# Substitutions in an antibody Fv against an Acidobacteriota oxidative damage protection protein

The starting design is an antibody Fv that sits across a largely helical face of the oxidative damage protection protein from Acidobacteriota.

Target sequence: MNGATVACARCGRSGAPALAKAPVPGPLGVEIRARVCSECWAEWRSVEVMAINELRLNFMDPSAQDILAAEMRRFLGLDGAPGTEPEKNPDPR

Starting design: VH: QVQLVQSGAEVKKPGASVKVSCKASGYTFTNNGIHWVRQAPGQGLEWVGWIITKKGSGFYAQKFRGRVTMTRDTSISTAYMELSRLRSDDTAVYYCARLGDGQDNAGFAYWGRGTLVTVSS VL: QAVLTQPPSVSGAPGQRVTISCTGSSSNIGAGFDVHWYQQLPGTAPKLLIYGNNNRPSGVPDRFSGSKSGTSASLAITGLQAEDEADYYCQSLDVKYAGKVFGGGTQLTVL

Structure prediction before any mutation:
């Protein structure tokens, strides 16, 4: 059983079910896997389209992904959290 | 005919909490987020955050994280902003606002009249 | 201290043209995000004046216009009238601050 657990930055549980793999590419995906439980990630997925629509994001605009990532980080409790950046799989922010 | 009607003025002491309400009418409440913007006396506008009204999910500006909670009650089409551990520099008019209609309108087209929150020591 | 910089005040005579600048950076206007403008009369909520850089909501006279270029935006008011005396704010998105940001505001005086 791959019952890996994580101390989730959003829900605060220290033994919450971990994501099996990084849910998005790059350093952001590594950070999410390290700090967010699978249940809180699923909550983000359930609201992501609503956030895109409310922010009026147009993905022809090259900065739209940056704004969506910033909203996602805010939702997941990852903004302003430097405590994981010394880890080997880096917090590039 | 969209209207956002806010609760009345509040006077609080430092360290207290305040909860401001914003009742929406004239549209389907869960189809749009509600944003909160504040304005200290004689100062400019400052964005506090917003809530997805359909799910109740709040998104807060970094400055307010840990002190602000945004909620809603869809049965009465009402959004709430609660700010805790108040200090004197939280004295401001707090506005609720909604974006304009259409994909191309991310401006705040609809505003409440504002709720003055005074924090006096 | 405002992320978007506006002149603190501008003035003009009735019938004249005035412009109000809104200077941003590569993290907001320069990143391609839209600029919106608000008019605020004393003691009232802001009113949306221009959205999406250059669109007027219904009921806003065509003497108000907006433009955006590079890292800056501009609000132009022609045929200046006494009722245009108000505070004006620009607003955009900013990646660095991860949210909605406003200019510091411009007080327009009609002489």
């Amino acid at each position: 059983m791959n019952g890996a657990t994580v101390a989730c930055a959003r829900c605060g549980r220290s033994g919450a079910p971990a994501l099996a793999k990084a849910p998005v590419p790059g350093p952001l995906g590594v950070e999410i896997r390290a700090r967010v439980c699978s249940e809180c990630w699923a909550e983000w997925r359930s609201v992501e389209v609503m956030a895109i629509n409310e922010l009026r994001l147009n993905f022809m605009d090259p900065s739209a992904q940056d704004i969506l990532a910033a909203e996602m980080r805010r939702f997941l409790g990852l903004d302003g959290a430097p405590g994981t950046e010394p880890e080997k799989n880096p917090d590039p922010r | 005919q969209v209207q956002l009607v806010q609760s009345g003025a509040e006077v609080k002491k430092p360290g207290a909490s305040v909860k401001v309400s914003c009742k929406a009418s004239g549209y389907t409440f869960t189809n749009n987020g509600i944003h909160w913007v504040r304005q200290a006396p004689g100062q400019g506008l400052e964005w506090v955050g917003w809530i997805i009204t359909k799910k109740g999910s709040g998104f807060y500006a970094q400055k307010f994280r840990g002190r602000v909670t945004m909620t809603r009650d869809t049965s009465i089409s009402t959004a709430y902003m609660e700010l805790s551990r108040l200090r004197s520099d939280d004295t401001a008019v707090y506005y609720c606002a909604r974006l304009g209609d259409g994909q191309d309108n991310a401006g705040f087209a609809y505003w409440g009249r504002g709720t003055l929150v005074t924090v006096s020591s | 201290q405002a992320v978007l910089t506006q002149p603190p005040s501008v003035s003009g005579a009735p019938g004249q043209r005035v412009t109000i600048s809104c200077t941003g950076s590569s993290s907001n206007i320069g990143a391609g995000f839209d600029v919106h403008w608000y008019q605020q009369l004393p003691g009232t909520a802001p009113k949306l004046l221009i959205y999406g850089n250059n669109n007027r909501p219904s009921g806003v006279p065509d003497r108000f216009s907006g433009s955006k270029s590079g890292t800056s935006a501009s609000l132009a008011i022609t045929g200046l009238q006494a009722e245009d005396e108000a505070d004006y704010y620009c607003q955009s998105l900013d990646v660095k601050y991860a949210g909605k940001v406003f200019g510091g505001g411009t007080q327009l005086t009609v002489l």

Numbering is sequential along each chain, and binder residues always carry VH or VL. All structures and binding outcomes here are computational estimates, and none has been measured.

CDR-H2 covers a nonpolar target patch that includes Trp44, Val47, Met50 and Phe75. CDR-H1 hydrogen-bonds to target Glu54, and the CDR-H3 backbone to target Arg56. VL lies along target Ser63, Asp66 and Ile67, while both chains meet target Arg74. Each step is compared with the parent sequence, the best design up to that point.

## Step 1: VL G99D

VL G99D, in CDR-L3, leaves computed binding about the same. The glycine only grazes target Arg74, whereas aspartate forms a salt bridge with it. CDR-H2 gains some packing, but VH His35 and VH Leu99 lose their contacts with target Glu54, which may cancel the benefit. The parent sequence is unchanged.

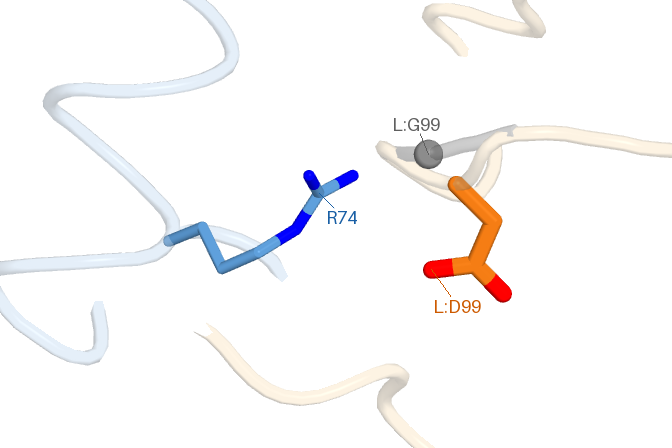
VL G99D beside target Arg74, with the earlier binder laid onto the new pose, the old side chain gray, the new one orange and the target blue. The close-ups each come from a single predicted structure, whose polar contacts are dashed; a bond that most other predictions lack is treated as absent in the text.

## Step 2: VH F59Y

With VH F59Y, computed binding goes down sharply. VH Phe59, in CDR-H2, rests against target Trp44, Glu71 and Phe75. The tyrosine variant cannot be placed reliably, so its contacts are unknown, but the added hydroxyl may lack room or be costly to bury. Phenylalanine stays.

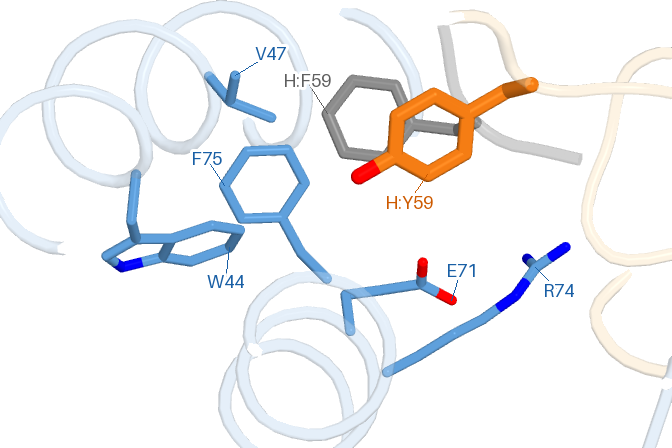
VH F59Y with target Trp44, Val47, Glu71, Arg74 and Phe75.

## Step 3: VH Q103P

VH Q103P makes no appreciable difference to predicted binding. This CDR-H3 glutamine skims target Arg56 and Leu57, and proline keeps only a faint contact with Arg56. Elsewhere, VL Ala98 reaches target Ala70. The glutamine seems to contribute little, but it remains in the parent sequence.

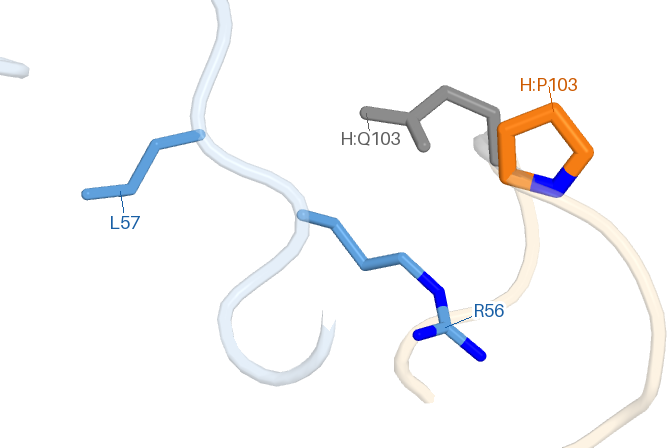
VH Q103P near target Arg56 and Leu57.

## Step 4: VH N32R

The CDR-H1 substitution VH N32R brings a large predicted loss. The asparagine lies at the fringe of target Glu54, where a positive charge might look attractive, yet the variant has no dependable pose. Arginine may be too long for this part of the loop, and it is dropped.

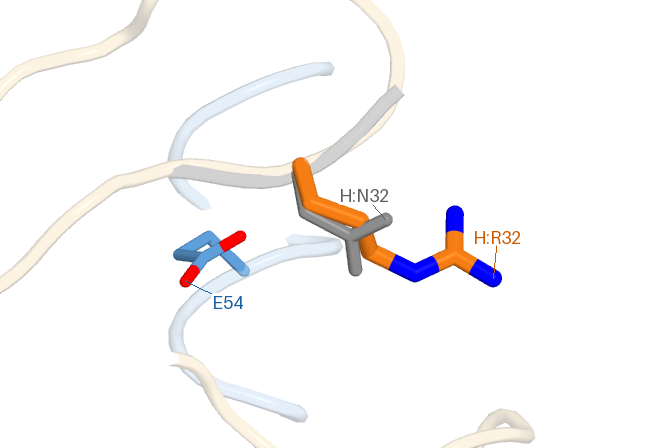
VH N32R near target Glu54, with the variant laid onto the earlier pose.

## Step 5: VL V95S

The VL V95S variant is predicted to bind more tightly. In CDR-L3, valine lies against target Asp66 and Ile67, while serine just brushes target Ala70. VH Ser57 also loses contact with target Phe75, so the contacts do not explain the gain. A small polar residue may simply be easier to accommodate near the acidic Asp66. Serine is carried forward.

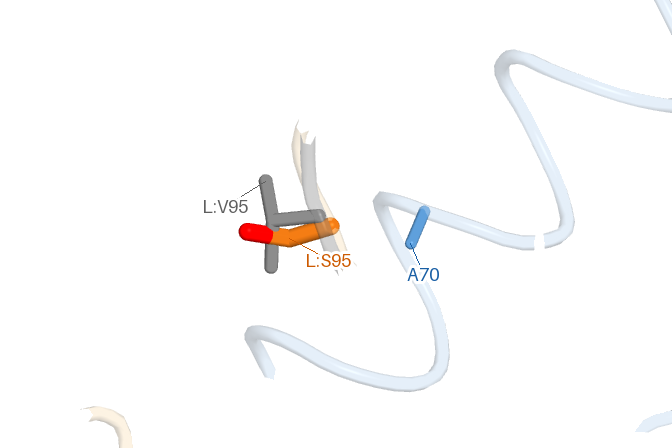
VL V95S near target Ala70, with the earlier binder laid onto the new pose.

## Step 6: VH K55S

VH K55S is computed to be unfavorable. The CDR-H2 lysine lies across target Val47 and Met50, whereas serine scarcely reaches target Val47 and Phe75. The pose shifts, and packing against target Arg56 and Ser63 is reduced. Lysine's long hydrocarbon stem probably supplies nonpolar cover that serine cannot, and lysine is kept.

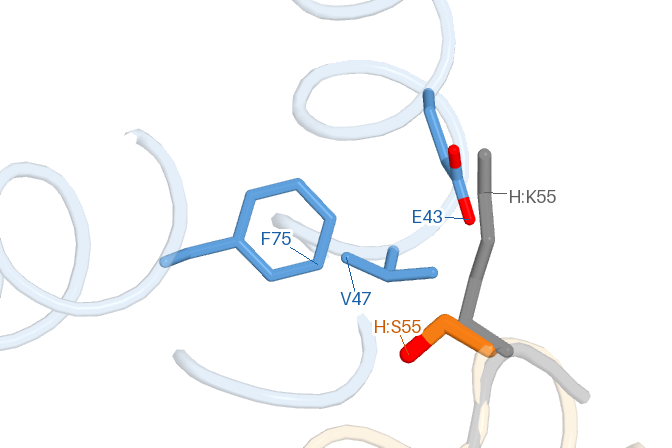
VH K55S with target Glu43, Val47 and Phe75, the earlier binder laid onto the new pose.

## Step 7: VL S95Y

VL S95Y sends computed binding steeply down. Serine makes only a glancing contact with target Ala70, and no trustworthy placement emerges with tyrosine. Together with the valine result, this suggests that the position prefers a small side chain. Serine stays.

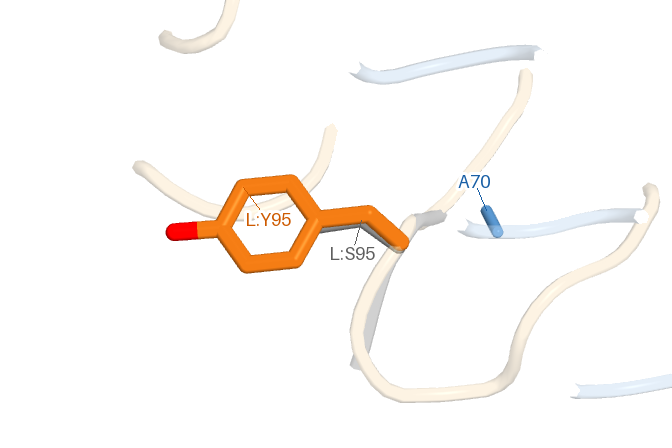
VL S95Y near target Ala70, with the variant laid onto the earlier pose.

## Step 8: VL G99P

VL G99P gives a predicted gain. Where glycine hardly meets target Arg74, the proline ring settles against target Leu55 and Glu71. It probably fills spare space, and its restricted backbone may also steady CDR-L3. Proline enters the parent sequence.

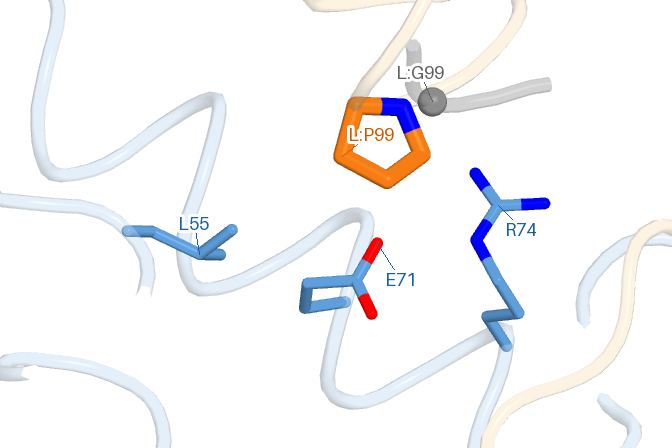
VL G99P with target Leu55, Glu71 and Arg74, the earlier binder laid onto the new pose.

## Step 9: VH S57W

With VH S57W, the Fv is predicted to bind much more weakly. In the current parent sequence, this CDR-H2 serine touches target Phe75. Tryptophan keeps that contact and spreads to target Arg10, Glu43, Val47, Lys88 and Asn89. Most of these new neighbors are charged or polar, so covering them with a bulky ring may cost more than it returns. The substitution is set aside.

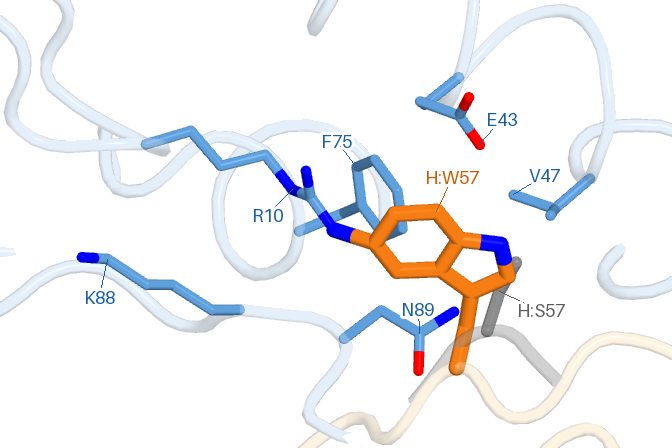
VH S57W among target Arg10, Glu43, Val47, Phe75, Lys88 and Asn89.

## Step 10: VL F33N

VL F33N, in CDR-L1, is computed to be favorable. Phenylalanine leans on target Ser63 and Ile67. Asparagine instead hydrogen-bonds to Ser63, while VL Ser95 picks up contact with Ile67. A polar partner appears to suit the target serine better than an aromatic ring does. Asparagine is carried forward.

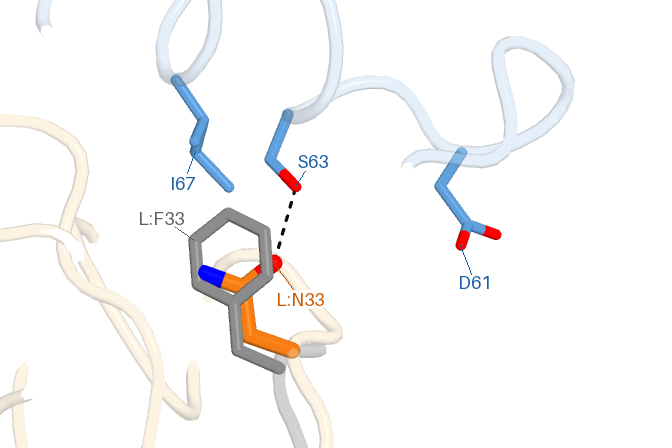
VL F33N with target Asp61, Ser63 and Ile67.

## Step 11: VH L99Q, VL Y97H and VL P99D

When VH L99Q, VL Y97H and VL P99D are made together, computed binding goes up. In CDR-H3, VH Leu99 rests against target Glu54 and Arg56, whereas glutamine hydrogen-bonds to both the side chain and backbone of Glu54. VL His97 keeps the backbone hydrogen bond that tyrosine makes to target Arg74. VL Asp99 trades proline's packing for a salt bridge to the same arginine.

The pose shifts, adding backbone hydrogen bonds from VH Asn105 to target Arg56 and from VL Ala98 to target Arg74, while some packing at target Asp66 and Asp79 is lost. Better polar pairing is a plausible cause, but no single substitution can take the credit, and VL Asp99 alone was neutral against glycine in step 1. All three join the parent sequence.

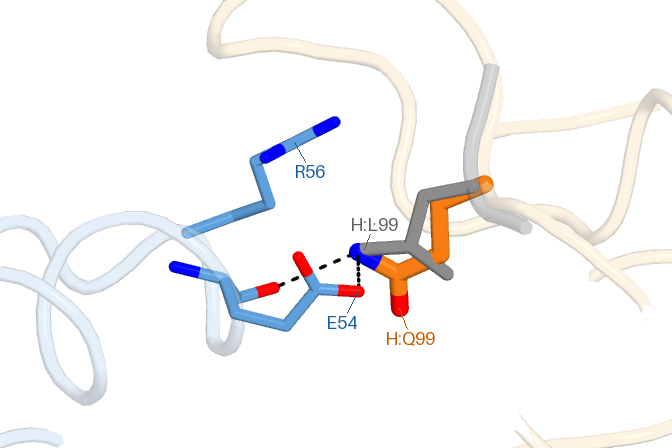
VH L99Q with target Glu54 and Arg56.

## Step 12: VL L93F

VL L93F produces a large predicted loss. The CDR-L3 leucine contacts target Ile67, and phenylalanine reaches target Leu55 as well. These contacts do not account for the drop, though a broad, rigid ring may fit poorly between the two. Leucine is retained.

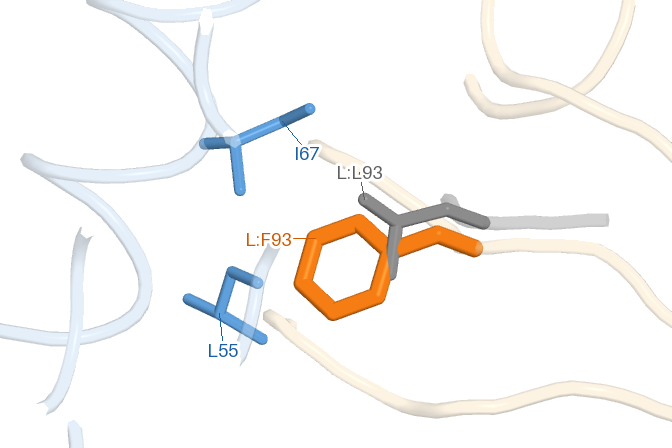
VL L93F with target Leu55 and Ile67.

## Step 13: VL H97Y

The reversion VL H97Y leaves predicted binding essentially level. Both residues hydrogen-bond to target Arg74 through their backbone, which may be why the choice of ring matters little. Histidine is therefore unlikely to have driven the gain in step 11, though it stays in the parent sequence.

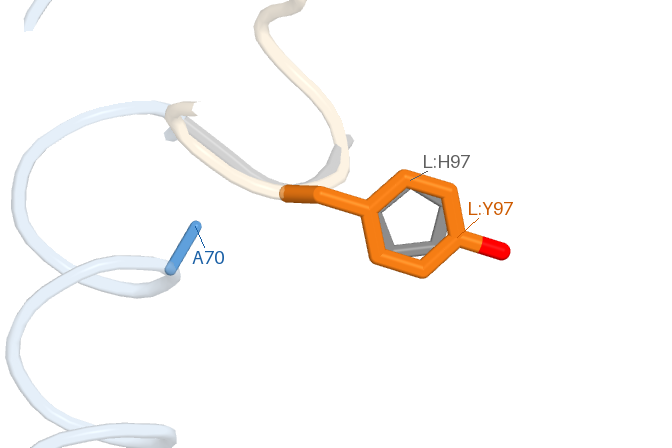
VL H97Y near target Ala70.

## Step 14: VH Q103W

VH Q103W is computed to be roughly neutral. Glutamine now lies against target Arg56 and hydrogen-bonds to the backbone of target Leu57, while tryptophan merely grazes Arg56. Those glutamine contacts appear dispensable, but with no advantage to tryptophan the parent sequence stands.

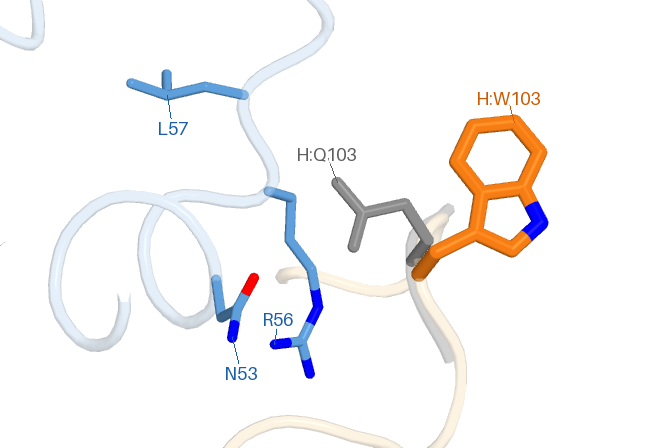
VH Q103W with target Asn53, Arg56 and Leu57.

## Step 15: VH Q99R

After VH Q99R, computed binding goes down. Arginine touches target Glu54 but loses glutamine's hydrogen bonds to it, and brings a positive charge close to target Arg56. The backbone bonds from VH Gly100 and VH Asn105 to Arg56 disappear, although VH Gln103 gains one. Repulsion and lost hydrogen bonds probably both contribute. Glutamine is kept.

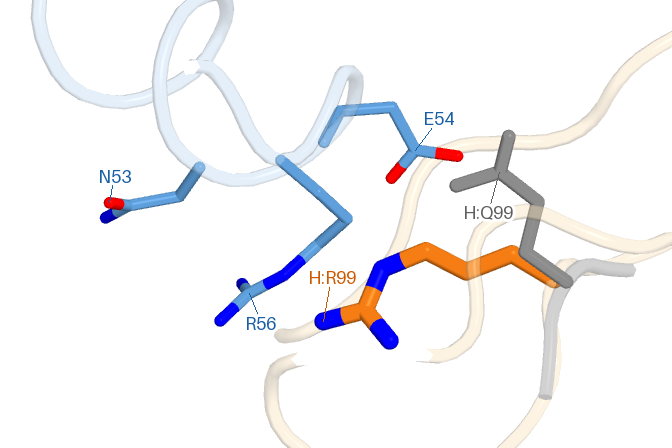
VH Q99R with target Asn53, Glu54 and Arg56.

## Step 16: VH Q103V

The VH Q103V variant is predicted to bind about as well as the parent sequence, which is retained. Valine gives up the hydrogen bond to target Leu57 and makes only slight contact with target Arg56. With proline, tryptophan and valine all tolerated, this side chain seems peripheral.

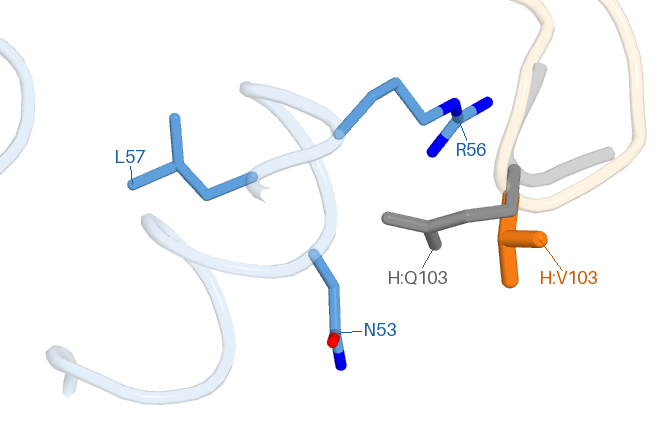
VH Q103V with target Asn53, Arg56 and Leu57.

## Step 17: VH I52E

VH I52E is computed to be strongly unfavorable. Glutamate occupies isoleucine's place against target Val47 and Met50, probably burying a charge on a nonpolar surface. VH Lys54 and VH Lys55 also lose contact with Met50, and VH Tyr60 loses its backbone hydrogen bond to target Arg74. Some new packing elsewhere evidently fails to compensate. Isoleucine stays.

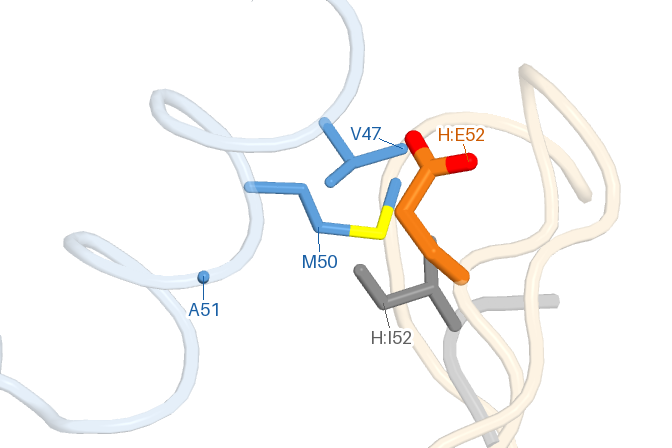
VH I52E with target Val47, Met50 and Ala51.

## Step 18: VH H35N

VH H35N results in a predicted loss. The CDR-H1 histidine hydrogen-bonds to target Glu54, which asparagine scarcely reaches. Although an amide can donate a hydrogen bond, this one seems too short to span the gap. Histidine is retained.

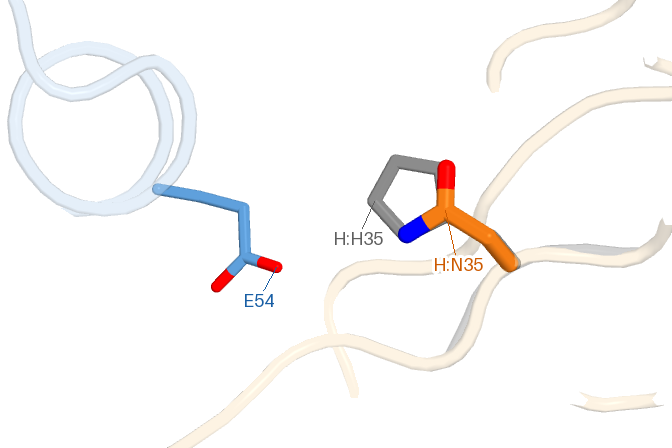
VH H35N beside target Glu54.

## The final design

The best design is the one from step 11, predicted to bind much more tightly than the start. It carries VH L99Q together with VL F33N, V95S, Y97H and G99D, and its interface is modelled with confidence.

Final design: VH: QVQLVQSGAEVKKPGASVKVSCKASGYTFTNNGIHWVRQAPGQGLEWVGWIITKKGSGFYAQKFRGRVTMTRDTSISTAYMELSRLRSDDTAVYYCARQGDGQDNAGFAYWGRGTLVTVSS VL: QAVLTQPPSVSGAPGQRVTISCTGSSSNIGAGNDVHWYQQLPGTAPKLLIYGNNNRPSGVPDRFSGSKSGTSASLAITGLQAEDEADYYCQSLDSKHADKVFGGGTQLTVL

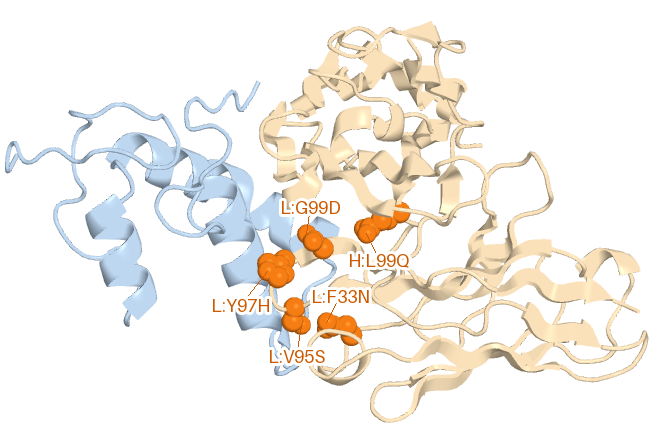
The final complex, with the target pale blue, the binder pale orange and the side chains that differ from the start as orange spheres.

## What this target wants from a binder

Over target Trp44, Val47, Met50 and Phe75, the predictions favor closely fitted nonpolar cover from CDR-H2. Alongside VH Trp50, that means an aliphatic VH Ile52, the long stem of VH Lys55, a plain aromatic ring at VH Phe59 and a small VH Ser57.

Around the charged residues, they favor polar partners with suitable reach. Target Glu54 takes hydrogen bonds from VH His35 and VH Gln99, and target Arg56 from the CDR-H3 backbone. Target Arg74 meets backbone groups from both chains and a salt bridge from VL Asp99, although that aspartate is favored only as part of a combination, and proline there also improves on glycine. Near target Ser63 and Ile67, the preference is for modest side chains: polar VL Asn33, small VL Ser95 and aliphatic VL Leu93. VH position 103 tolerates varied residues, and VL position 97 accepts histidine or tyrosine.

The predictions disfavor a negative charge at VH 52, arginine at VH 32 or VH 99, a hydroxyl on the VH 59 ring, and shorter side chains at VH 35 or VH 55. They also disfavor bulky aromatics at VH 57, VL 93 and VL 95, even where the larger residue touches more of the target.